# Mutating a nanobody against Protein YnfN

The target is Protein YnfN from Enterobacteriaceae: MRKLIVFFNGNDPYLIEVGEHLDSLRLEYPDTTNIDLQIMSFLYPGRDIIEECFFASDRQLDEREIIQAREMLY

The starting nanobody, numbered sequentially along its chain: EVQLVESGGGLVQPGRSLTLSCAASGFTVSDRGMGWYRQAPGKQRELVAAITPTLKIYADSVKGRFTISRDNAKNSIYLQMNSLRPEDTALYYCAAGDGASSLSFAYWGQGTQVTVSS

All structures and binding effects here are computed, and only experiments could confirm them.

## 1. I57E

I57E puts glutamate in place of a CDR2 isoleucine that rests against the target's L25 and L27. The mutation is predicted to weaken binding greatly, and the starting design remains the parent sequence. The variant cannot be placed reliably on the target, plausibly because burying a charge against two leucines is costly.

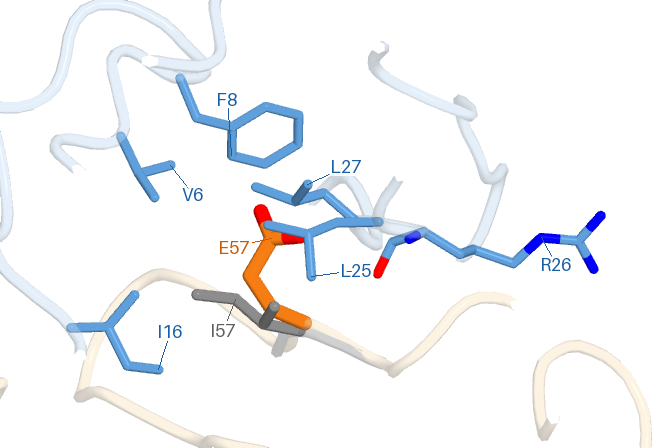
I57E overlaid on the parent pose near target L25 and L27, with the old side chain gray, the new one orange and target residues blue. In every panel, a dashed line is a polar contact in that particular model; the discussion ignores those that don't recur across predictions.

## 2. T54R

T54R swaps a CDR2 threonine, which touches target N11, for a long, positively charged arginine. Predicted affinity is lower, so the parent sequence stays. No dependable pose emerges, though arginine may be too large for this spot.

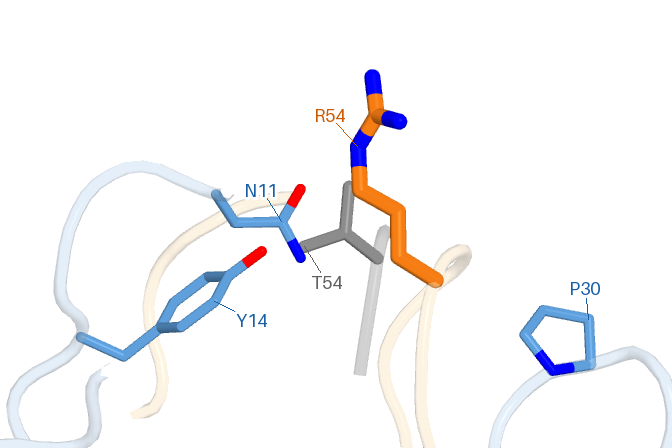
T54R beside target N11, Y14 and P30.

## 3. I57D

I57D replaces the isoleucine on target L25 and L27 with aspartate. This is computed to be highly unfavorable and is dropped. The binding geometry is uncertain, but aspartate probably shares glutamate's difficulty: a carboxylate gives up water and gets nothing back from hydrocarbon neighbors.

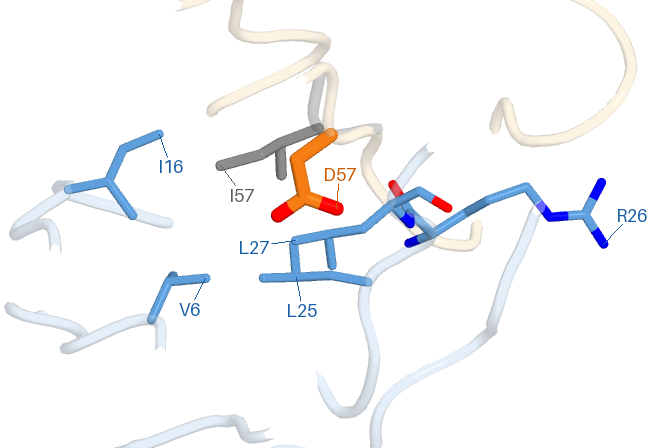
I57D overlaid on the parent pose near target I16, L25 and L27.

## 4. I57V

I57V trims one carbon from the side chain that meets target L25 and L27. The result is a predicted loss, milder than with either acid, and isoleucine stays. Without a trustworthy pose, the likely reading is that valine has suitable chemistry but fills the space less well.

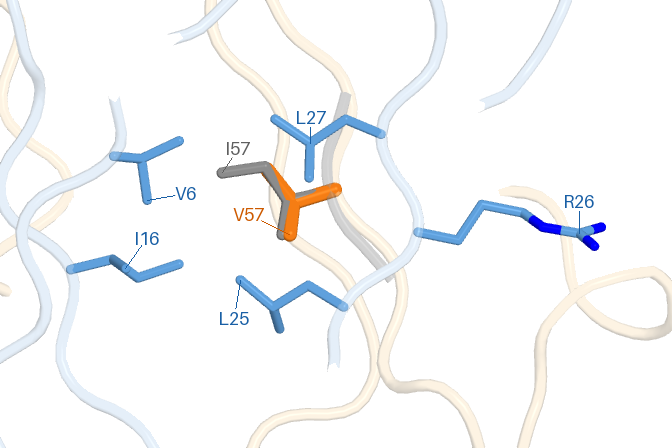
I57V with target I16, L25 and L27.

## 5. S101N

S101N enlarges a CDR3 serine that only grazes target P13, Y14, L15 and L73. Predicted affinity is essentially unchanged, and the parent sequence is retained. The asparagine settles against target Y14 while the binder's T52 loses its contact with that ring, so the two effects may cancel.

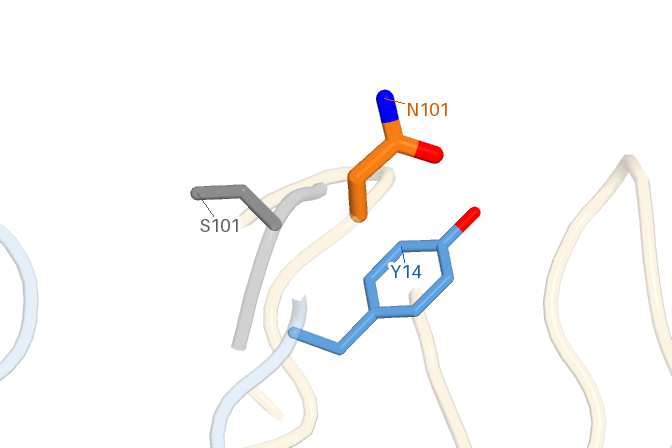
S101N near target Y14, with the parent binder overlaid on the variant's pose.

## 6. T54V

T54V exchanges a hydroxyl for a methyl in the residue that lies against target N11. The mutation is computed to be neutral and is not carried forward. Valine makes only glancing contact with target N11, Y14, E28 and P30, which suggests that threonine's closer fit contributes little.

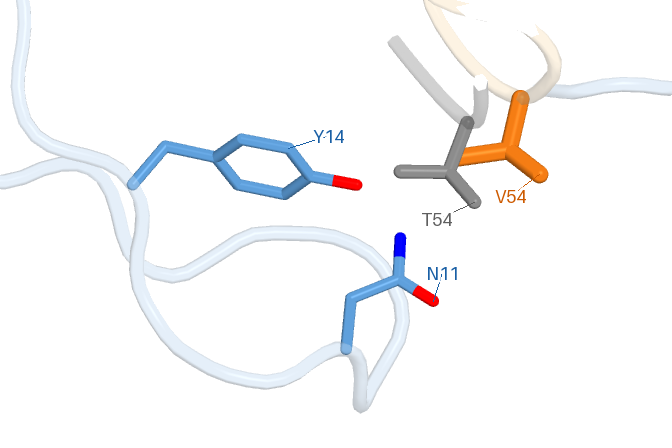
T54V next to target N11 and Y14.

## 7. A100F

A100F adds an aromatic ring to a CDR3 alanine that just brushes target Y14. Predicted binding stays about level, leaving the parent sequence in place. The phenylalanine finds no consistent partner, which may be why its bulk adds nothing, although the binder's T54 gains a hydrogen bond to target Y14.

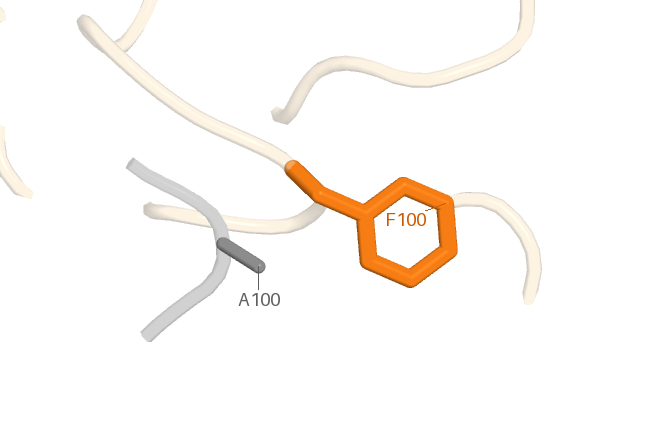
A100F, with no target residue near enough to draw.

## 8. S102G

S102G removes the side chain of a CDR3 serine whose backbone hydrogen-bonds to target Y14. It is predicted to diminish binding sharply, so serine is kept. No reliable complex is obtained. Glycine could make the same backbone bond, but its flexibility may unsettle the loop shape that presents it.

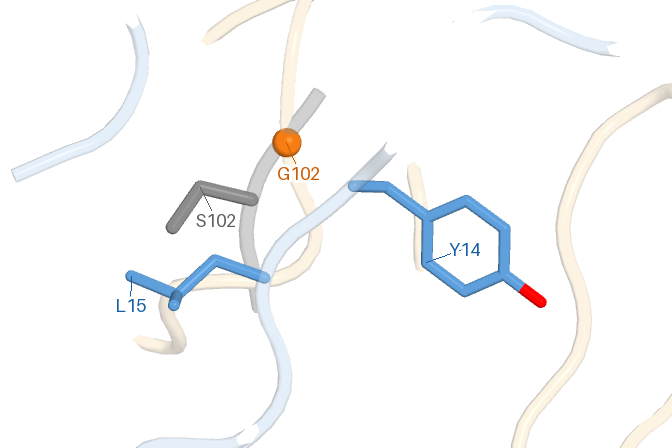
S102G alongside target Y14 and L15.

## 9. I57Q

I57Q substitutes a neutral, polar glutamine for the isoleucine against target L25 and L27. Predicted affinity is far lower, and the variant is set aside. Its pose is unresolved, but charge alone cannot explain the pattern here: the position appears to need a nonpolar side chain of sufficient size.

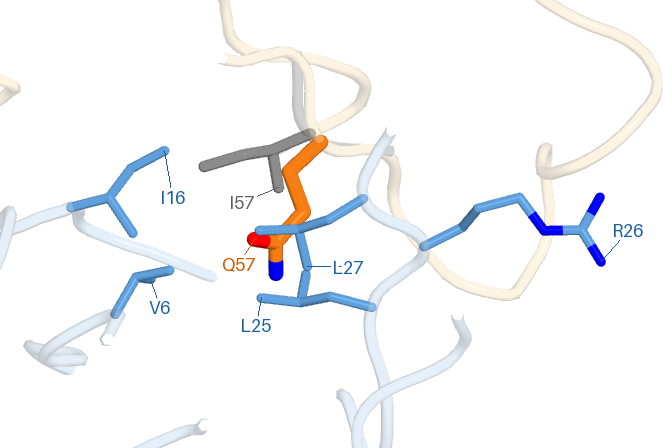
I57Q overlaid on the parent pose near target L25, R26 and L27.

## 10. S104Q

S104Q lengthens a CDR3 serine that scarcely reaches target K3 and E17. The mutation is predicted to strengthen binding, and this variant becomes the parent sequence. Glutamine lies against target L15, so its extra reach probably covers surface that serine leaves open.

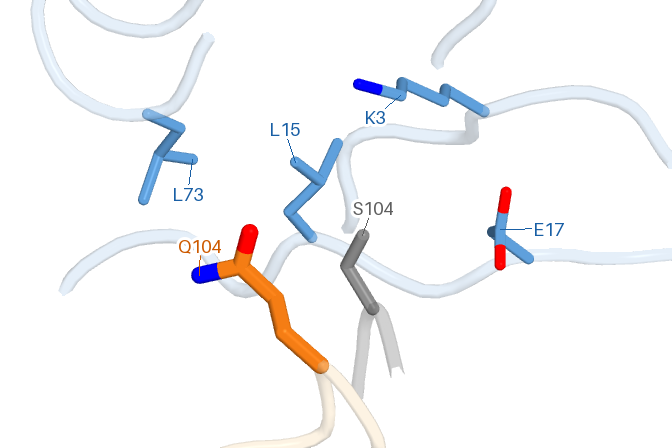
S104Q among target K3, L15, E17 and L73.

## 11. L103I

L103I moves the branch point of a CDR3 leucine nestled against target Y14 and I16. A large predicted loss follows, and leucine stays. The variant has no well-defined placement. Since the two residues are similarly hydrophobic, shape is the likely cause: branching next to the backbone may crowd the loop or spoil the fit.

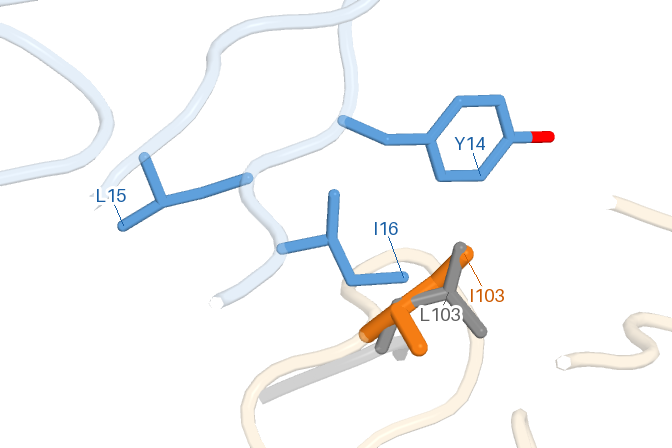
L103I with target Y14, L15 and I16.

## 12. S101G

S101G strips the side chain from a serine that now only skims target Y14. This is computed to be favorable, and it joins S104Q in the parent sequence. Glycine touches Y14 just as lightly, while the binder's T54 gains a hydrogen bond to target N11. The local contacts do not explain the gain, though glycine may let CDR3 relax.

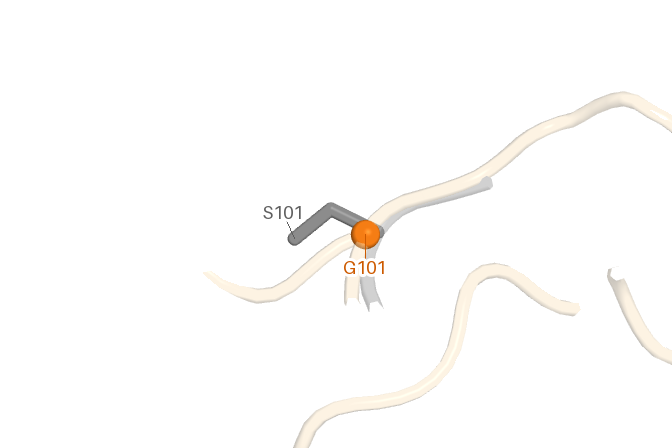
S101G, with no target residue close enough to show.

## 13. Y58Q

Y58Q puts glutamine in place of a CDR2 tyrosine that pairs with target R26 through a backbone-to-backbone hydrogen bond. It is predicted to weaken binding severely and is not kept. The nanobody adopts a different pose, with the backbone of its Q58 bonded to that of target S41. The ring may help support the original arrangement, even though the bond comes from the main chain.

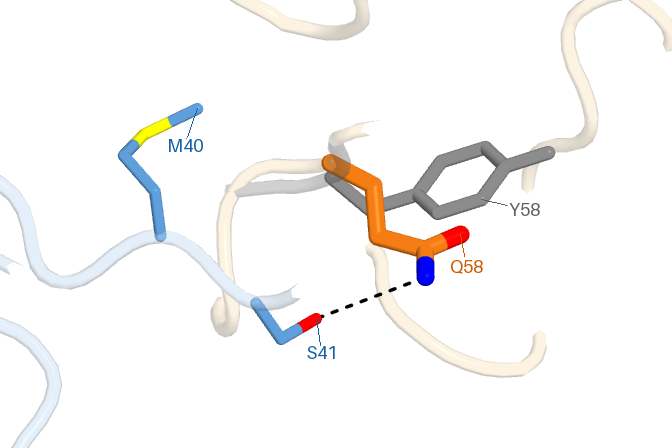
Y58Q near target M40 and S41, with the parent binder overlaid on the variant's pose.

## 14. L103V

L103V shortens the residue that sits on target Y14 and I16. Predicted affinity is much lower, so the parent sequence stands. The new contacts cannot be assigned with confidence. Valine, like isoleucine, branches beside the backbone, supporting the inference that leucine's particular shape matters.

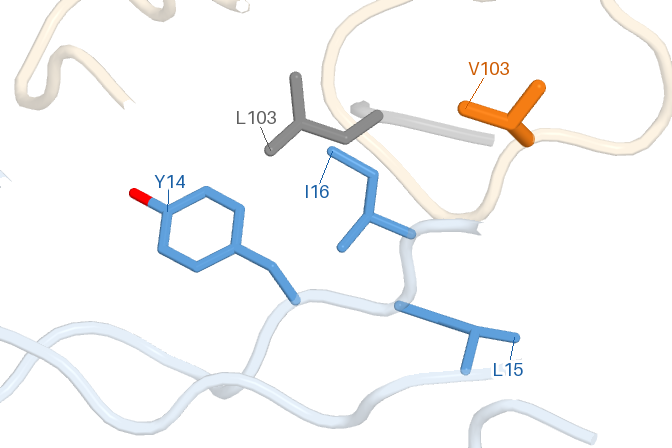
L103V overlaid on the parent pose by target Y14, L15 and I16.

## 15. L55I

L55I changes the branching of a CDR2 leucine in contact with target F8 and Y14. There is no appreciable predicted change, and leucine is retained. Isoleucine meets both rings, and the binder's T52 gains contact with target Y14. This aromatic patch seems to accept either shape.

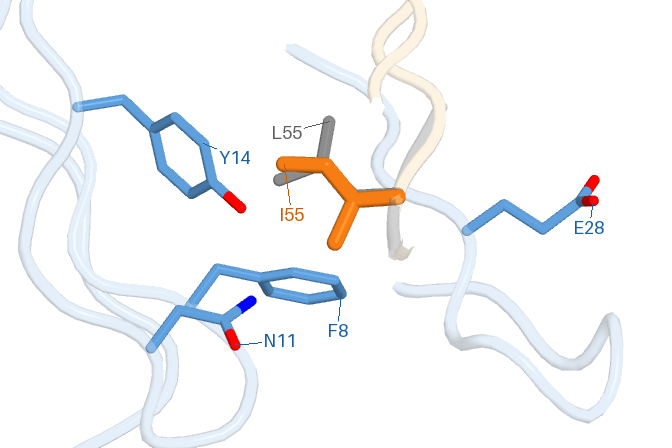
L55I with target F8, N11, Y14 and E28.

## 16. T54D

T54D introduces aspartate where threonine now hydrogen-bonds to target N11 and Y14. The mutation is predicted to boost binding and enters the parent sequence. Aspartate loses both bonds and has only faint contact with target F8, N11, Y14, E28 and P30, so the contacts leave the gain unexplained. With valine neutral and arginine unfavorable in the predictions, a compact residue may suit this spot, and aspartate might additionally steady the CDR2 turn.

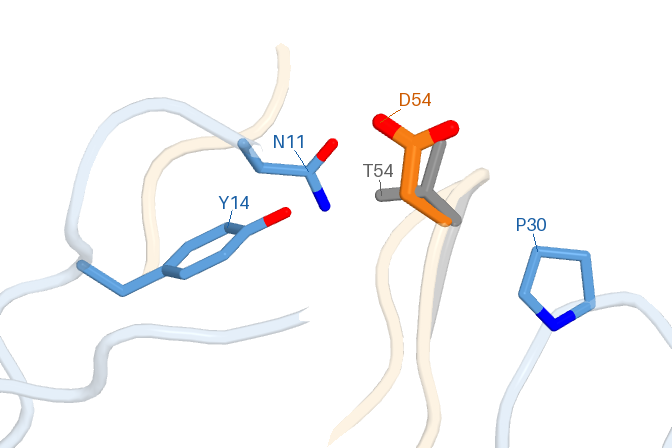
T54D beside target N11, Y14 and P30.

## 17. Y58S

Y58S places a small serine where tyrosine's backbone bonds to that of target R26. This is computed to be unfavorable, and tyrosine stays. The backbone bond survives, but the binder's K56 loses its salt bridge to target E28. As with glutamine, removing the ring may disturb how this stretch sits on the target.

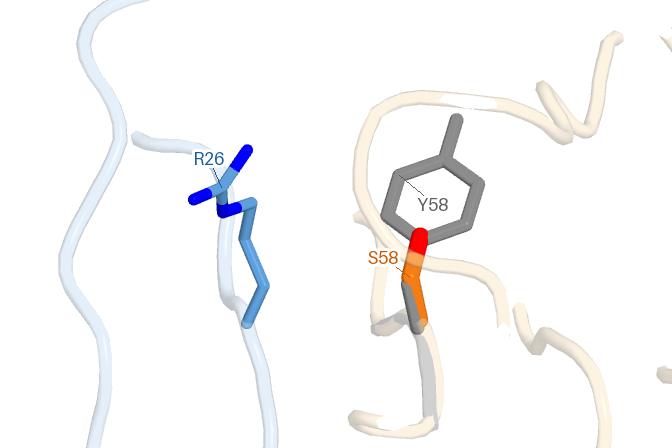
Y58S next to target R26.

## What YnfN wants from a binder

The best design carries T54D+S101G+S104Q, with a confidently modelled interface and far higher predicted affinity than the start: EVQLVESGGGLVQPGRSLTLSCAASGFTVSDRGMGWYRQAPGKQRELVAAITPDLKIYADSVKGRFTISRDNAKNSIYLQMNSLRPEDTALYYCAAGDGAGSLQFAYWGQGTQVTVSS

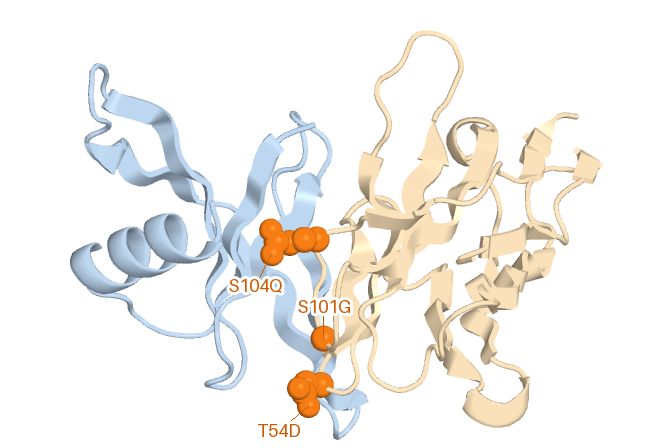
The final complex, with the target pale blue, the binder pale orange and the side chains of T54D+S101G+S104Q as orange spheres.

The predictions favor well-fitted hydrophobic side chains on the target's strands. Binder position 57 prefers isoleucine against target L25 and L27, and position 103 prefers leucine against target Y14 and I16. Position 55 accepts leucine or isoleucine on target F8 and Y14, while glutamine at 104 extends the contact to target L15.

In the modelled complex, the binder's K56, Y58 and D60 pair through their backbones with target E28, R26 and S24, and its K56 and K63 form salt bridges to target E28 and D36. The binder's Y37, R45, L47 and F105 add contacts around target M1 and I16 to V18, although no variant tests them.

Among the supporting positions, the predictions favor aspartate at 54, tyrosine at 58, glycine at 101 and serine at 102. They argue against polar or smaller residues at 57, isoleucine or valine at 103, arginine at 54, glycine at 102 and loss of the ring at 58. Even a residue that meets this target through its backbone may need its side chain.